# Side-chain swaps in a minibinder against an Acb2/Tad1 hairpin domain

The site on this Actinomycetes Acb2/Tad1 hairpin domain-containing protein is a largely helical surface where aromatic rings lie among glutamates and arginines. A binder, here a 93-residue minibinder, must cover the rings without stranding the charges beside them.

Target: MDEADVIRRFTFHPADTKERRQAHEDIRSACLELGLMLHNELPAGAEKQSAMFRLEEVMFWANAAIARQPKEVTS

Starting binder: SYEEIRKKAKEILKEVKSAKELVEVMEKLIDEGDAELVEGLMDALQGIVAPASEEEYDEKYPELYADDPYFDEAFLLAMSYRPKVFEKELAEQ

Structure prediction before any mutation:
């Protein structure tokens, strides 16, 4: 491992991190907007609560997909 | 209180040594019927995948590798438990 490799591996990568943060924030914002619409517009009841539970799961899997992008490959 | 539950859930995450142990803890909470802590822990797991604040981006849980099938299992256990709690409450009416 040369110095350039050490620098690359251990240096914070603002552009890559900013893109990942923005993607997570975009997902959370979209889910918040939909969640508020459902909360405000749907009648109270079991179906509304089920929709809210499923929206939380949508957010989890969307964010997991972003977070689990392949790491940099050295091969 | 809500703040106490959030703090307790994050303390649990700091103490577990693996994603498999996280599943065991979640199963125990479900067995005990601690619906509030199950929900708090699920919310904290969501924050590991997608931090909601600058402070959460600084929190590190290396023992809970987010690309681990057991991590997903812990979240899904909580998600399948919450509707059952809600249905049970409705049935009691």
């Amino acid at each position: 491992m040369d110095e350039a490799d050490v620098i690359r591996r251990f240096t914070f990568h603002p552009a890559d991190t900013k893109e990942r943060r923005q993607a997570h924030e975009d997902i959370r914002s979209a889910c918040l907007e939909l969640g508020l619409m459902l909360h405000n517009e749907l009648p109270a009841g079991a179906e509304k609560q089920s929709a809210m539970f499923r929206l939380e799961e949508v957010m989890f899997w969307a964010n997991a997909a972003i977070a689990r992008q392949p790491k940099e490959v050295t091969s | 209180s809500y703040e106490e539950i959030r703090k307790k859930a994050k303390e649990i995450l700091k103490e577990v040594k693996s994603a498999k142990e996280l599943v065991e803890v979640m199963e125990k909470l479900i067995d005990e019927g601690d619906a509030e802590l199950v929900e708090g822990l699920m919310d904290a797991l969501q924050g590991i995948v997608a931090p909601a604040s600058e402070e959460e981006y600084d929190e590190k849980y290396p023992e809970l590798y987010a690309d681990d099938p057991y991590f997903d299992e812990a979240f899904l256990l909580a998600m399948s438990y919450r509707p059952k709690v809600f249905e049970k409450e409705l049935a009691e009416q």

All structures and binding effects are computed, reflecting a prediction model's assessment of the interface rather than any measurement. Swaps are always in the binder, and each mutant is built on, and compared with, the best design so far.

## 1. A52G, P83E, F86Y

Together, A52G, P83E and F86Y are predicted to improve binding. Binder E83 lies against target F53, as the proline did, and adds a salt bridge to target R54, plausibly outweighing its proximity to target E57. Y86 keeps the phenylalanine's contacts with target A46, Q49 and F53, while G52 gives up a marginal touch on target R28. All three swaps are carried forward.

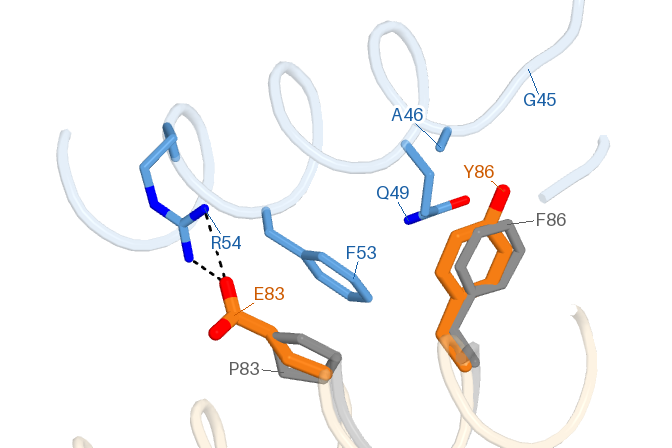
F86Y and P83E near target A46, Q49, F53 and R54, with the old binder laid onto the new pose; old side chains are gray, new ones orange and target residues blue. These views use one predicted model apiece and draw its polar contacts as dashes; some don't hold up in repeat predictions, and the text doesn't count them.

## 2. F75V, M79Q, Y86R

With F75V, M79Q and Y86R, the modelled interface deteriorates. Valine exchanges target E57 for W61 while staying on F60, glutamine loses the methionine's packing on target F53 and E56, and arginine leaves target A46. The pose shifts, and binder E83 slips off target F53. Thinner coverage of that ring is a likely cost.

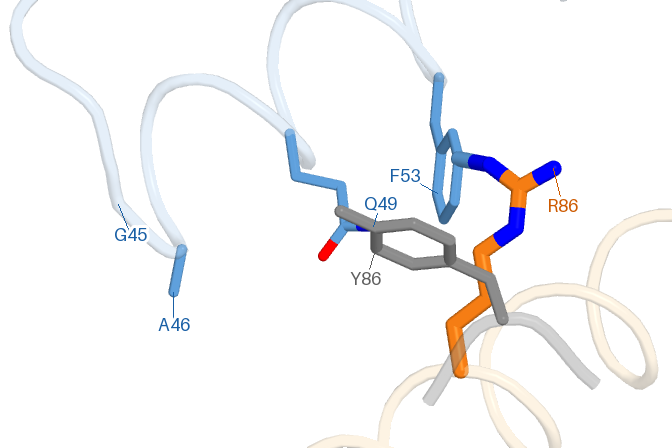
Y86R beside target A46, Q49 and F53.

## 3. E3D, F75Y, R82E

The mutant carrying E3D, F75Y and R82E is a poorer predicted binder. Binder E82 still rests on target F53, but the charge reversal removes the salt bridge to target E56. The tyrosine keeps target F60 and loses E57, and binder Q46 moves its hydrogen bond from the target's E56 backbone to N63. Position 3 makes no lasting contact.

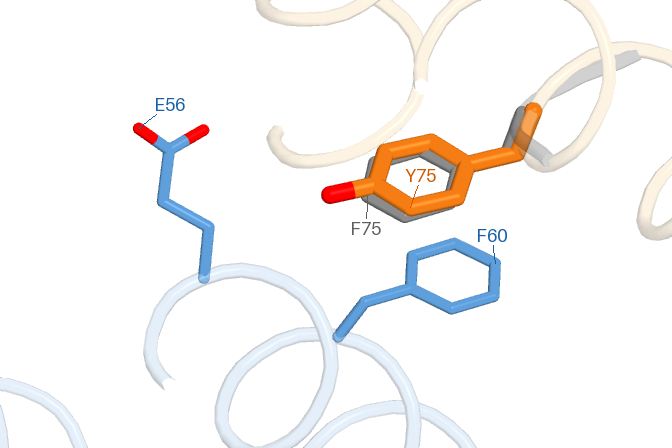
F75Y near target E56 and F60, with the old binder laid onto the new pose.

## 4. Y2E, D43E, R82K

Combining Y2E, D43E and R82K is predicted to impair binding. Lysine preserves both the packing on target F53 and the salt bridge to E56, binder E43 escapes the aspartate's like-charge approach to target E56, and position 2 stays off the interface. These contacts do not explain the loss.

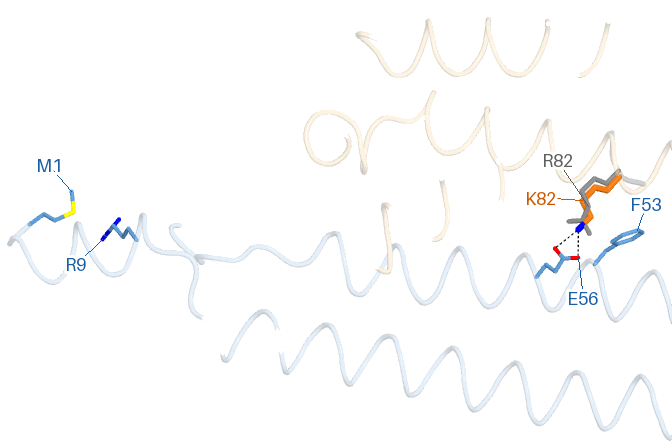
R82K with target M1, R9, F53 and E56.

## 5. P62E, D68A, L76R

The modelled interface improves with P62E, D68A and L76R. The new side chains only graze the target, at K71, R68 and W61 respectively, and the leucine had sat more firmly on W61. Elsewhere, binder Y65 gains packing on target A67 and a backbone hydrogen bond to R68, although binder V49 leaves target F60. The benefit may therefore be indirect. This mutant becomes the best design so far.

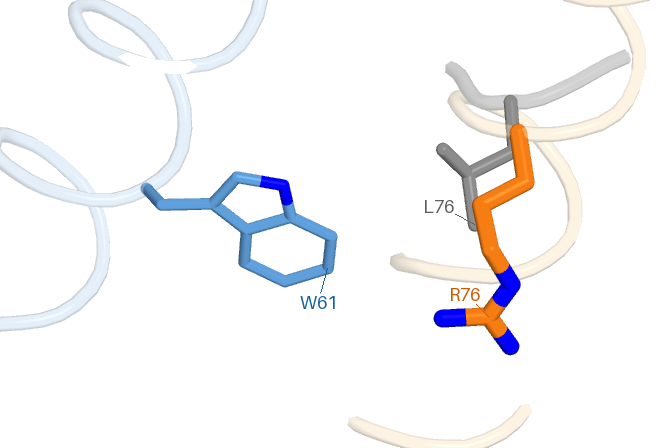
L76R beside target W61.

## 6. K8R, D31A, L45M

K8R, D31A and L45M leave predicted binding essentially unchanged. None of these positions holds a steady target contact before or after. Binder Q46 loses its hydrogen bond to the target's E56 backbone without evident cost. The swaps are not kept.

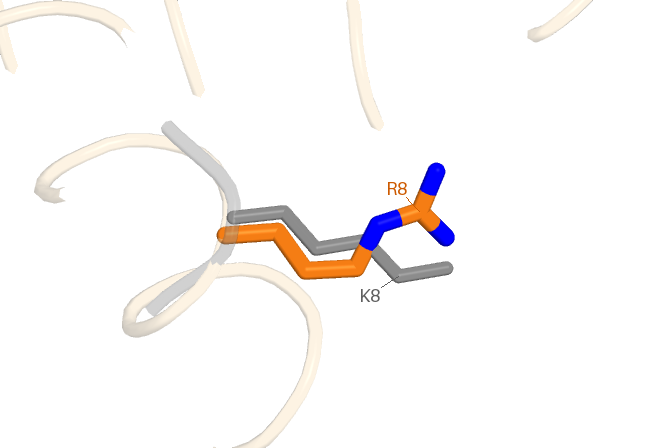
K8R, with no target residue close enough to draw.

## 7. M79W, E83G, Y86Q

Introducing M79W, E83G and Y86Q gives a far poorer predicted binder. Tryptophan adds packing on target E56 and a hydrogen bond to E57. Glycine, however, forfeits the salt bridge to target R54 and most contact with F53, while glutamine loses target A46 and Q49. Glycine may also loosen the binder's fifth helix, which carries all three positions.

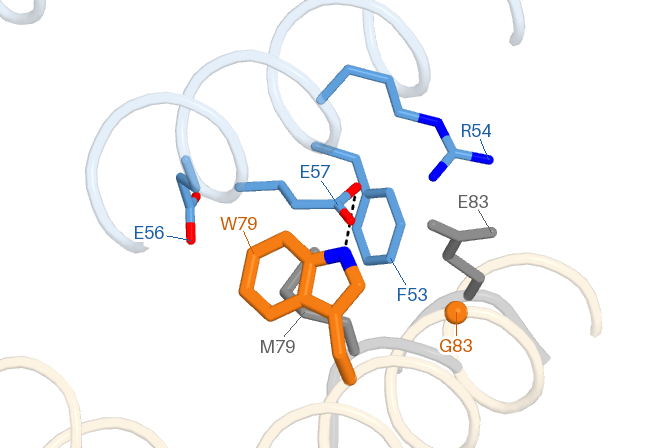
M79W and E83G facing target F53, R54, E56 and E57.

## 8. M42I, G47A, E87F

The set M42I, G47A and E87F yields a better predicted binder. Binder F87 rests on target A46, a small nonpolar side chain that the glutamate never steadily engaged. I42 only brushes target E56, as methionine did, and binder A47 makes no lasting contact but may steady the third helix. Binder V49 regains target F60, and the like-charge approaches to target E56 and E57 disappear. All three swaps are retained, with no way to apportion the credit.

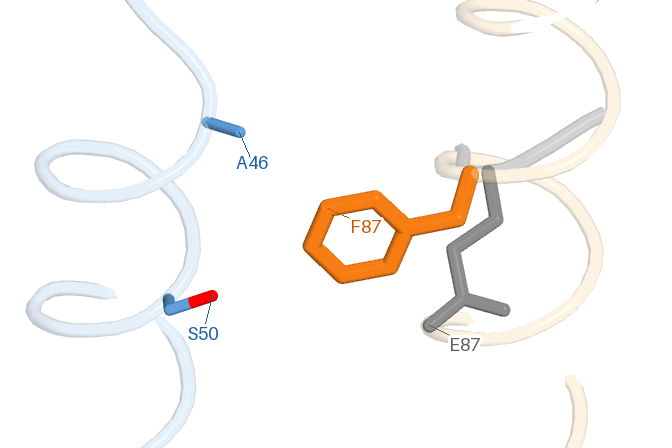
E87F near target A46 and S50.

## 9. Y57F, E83K, F87M

Binding is predicted to suffer with Y57F, E83K and F87M. Lysine stays on target F53 but replaces the salt bridge to R54 with a probably repulsive pairing of positive charges. Binder F57 loses the tyrosine's contact with target F12, and M87 no longer holds target A46. Any of these changes could contribute.

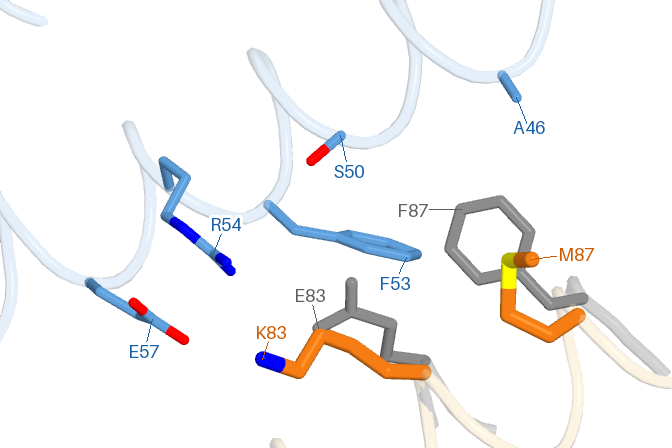
E83K and F87M near target A46, F53 and R54.

## 10. E54D, E62K, M79H

E54D, E62K and M79H make the modelled interface deteriorate. Binder D54 forms a salt bridge to target R21, which the glutamate scarcely reached. Histidine keeps the methionine's contacts with target F53 and E57 and adds a hydrogen bond to the F53 backbone, while position 62 stays unengaged. The contacts offer no clear cause, though burying a more polar side chain at 79 may be costly.

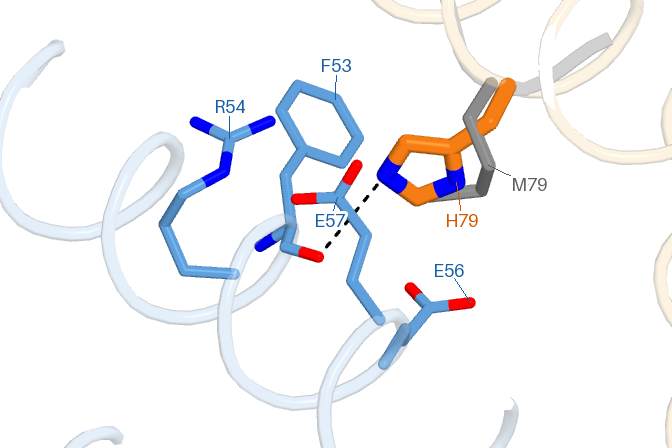
M79H among target F53, R54, E56 and E57.

## 11. Y57E, Y65L, F75Y

The mutant with Y57E, Y65L and F75Y is predicted to bind about as well as the best design so far. Binder E57 trades packing on target F12 for a salt bridge to R21, perhaps an even exchange. Leucine moves its packing from target A67 to R68 and keeps the backbone hydrogen bond. Y75 again holds target F60 but not E57. Nothing is carried forward.

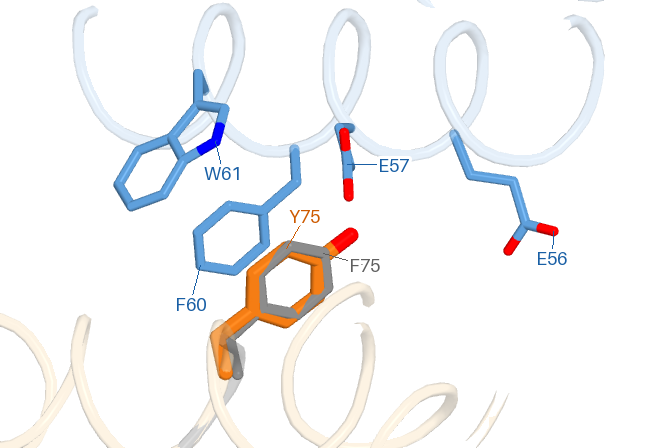
F75Y with target E56, E57, F60 and W61.

## 12. A68E, D72E, R76Y

A68E, D72E and R76Y are predicted to impair binding severely. Binder E68 now lies against target R68, and E72 preserves the aspartate's packing on target W61 and salt bridge to R68. Tyrosine loses the contact with target W61 that binder R76 makes in the best design so far. That loss or crowding by the longer acids may matter, but neither clearly accounts for so large a drop.

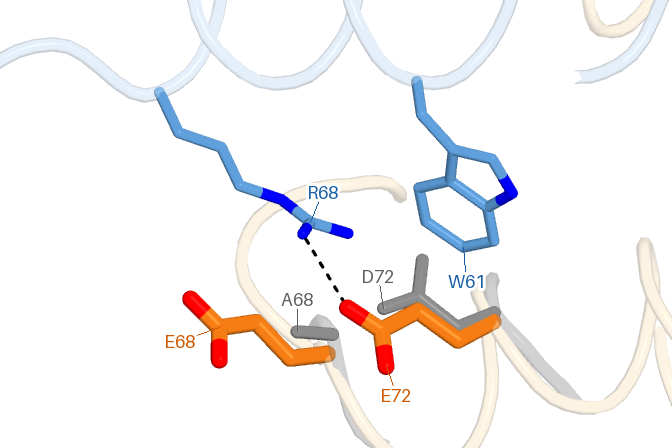
D72E and A68E near target W61 and R68, with the old binder laid onto the new pose.

## 13. L45N, S53A, R82S

The modelled interface deteriorates sharply with L45N, S53A and R82S. Serine is too short to replace the arginine's packing on target F53 and loses its salt bridge to E56. Asparagine gives up a light touch on target F60, from which binder V49 also withdraws. Binder A53 merely skims target R21 and E25. Coverage of both phenylalanines thus weakens at once.

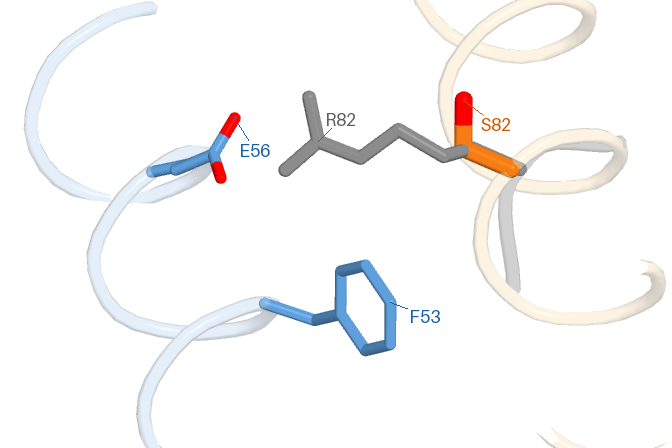
R82S beside target F53 and E56.

## 14. L45N, Y57A, L90I

With L45N, Y57A and L90I, the design is a much poorer predicted binder. Alanine loses target F12 and, unlike the earlier glutamate, gains nothing in return. Binder I90 drops a faint contact with target A46, and N45 still grazes target F60. Both mutants containing L45N fare very badly, whereas methionine was tolerated, suggesting that position 45 needs a hydrophobic side chain, perhaps to support the binder's fold.

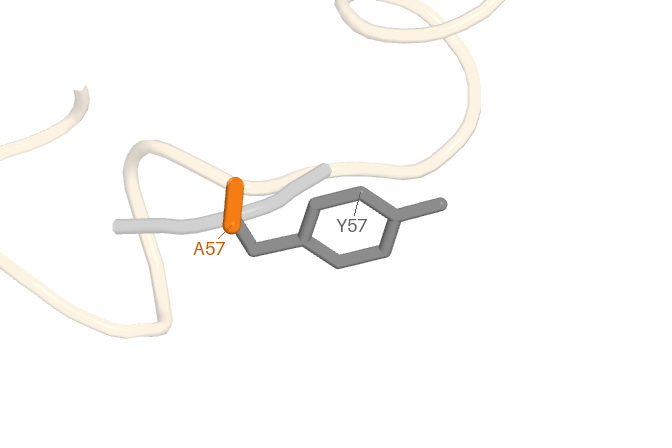
Y57A, with the old binder laid onto the new pose and no target residue close enough to draw.

## 15. D31E, G52E, E62D

Predicted binding declines with D31E, G52E and E62D. Binder E52 lies against target R28 and forms a salt bridge with it, D62 pairs with target K71, and position 31 stays off the interface. The added contacts do not explain the decline, although the loop may benefit from glycine's flexibility.

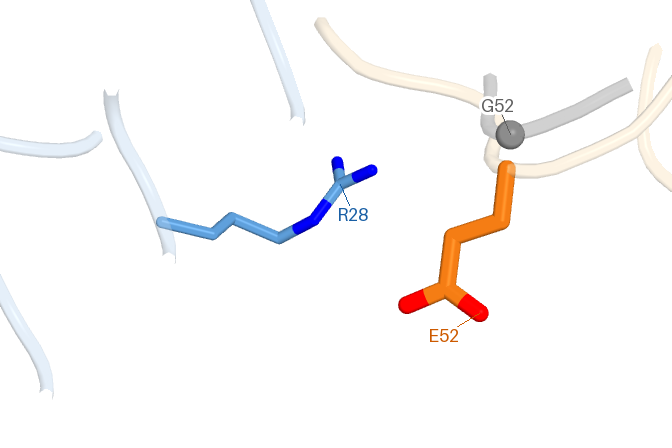
G52E beside target R28.

## 16. E54D, F75M, F87H

Swapping in E54D, F75M and F87H is predicted to impair binding. Binder D54 again pairs with target R21, but methionine keeps only target F60, losing E57, and histidine leaves target A46. Binder R76 and M79 also lose their hold on target W61 and F53, respectively. The new salt bridge apparently cannot make up for the lost packing.

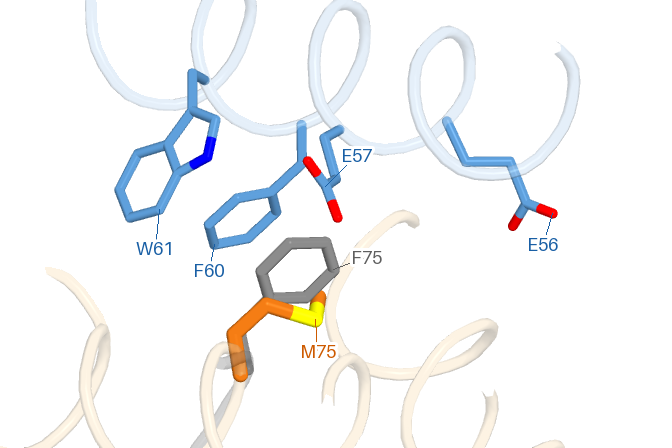
F75M with target E56, E57, F60 and W61.

## What the target wants from a binder

The best design overall is mutant 8, which carries the swaps of mutants 1, 5 and 8. It has a confidently modelled interface and is a far better predicted binder than the start.

Final binder: SYEEIRKKAKEILKEVKSAKELVEVMEKLIDEGDAELVEGLIDALQAIVAPGSEEEYDEKYEELYADAPYFDEAFRLAMSYREKVYFKELAEQ

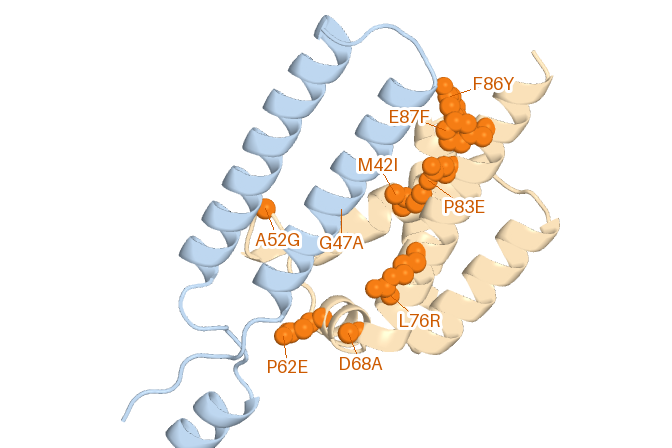
The whole final complex, with the target pale blue, the binder pale orange and side chains that differ from the start as orange spheres.

The predictions favor broad coverage of the target's aromatic rings, mostly by the binder's fifth helix. Binder M79, R82, E83 and Y86 surround target F53; binder Q46, V49, F71 and F75 cover target F60; and binder D72 and R76 meet target W61. At the edges, binder F87 covers target A46, binder Y57 meets target F12, and binder A50 and Y65 make backbone hydrogen bonds to target R28 and R68.

The favored charged residues both rest on a ring and pair with an opposite charge: arginine at 82 with target E56, glutamate at 83 with target R54, and aspartate at 72 with target R68. Aromatic side chains appear to suit binder positions 75, 86 and 87, and methionine suits 79.

The predictions argue against shortening or reversing the charged side chains at 82 and 83, placing polar residues at 45 or 79, and removing the ring at 57 without a replacement contact. Extra salt bridges from the binder's loop to target R21 or R28 never accompany a predicted gain. Because every mutant combines several swaps, these preferences remain inferences.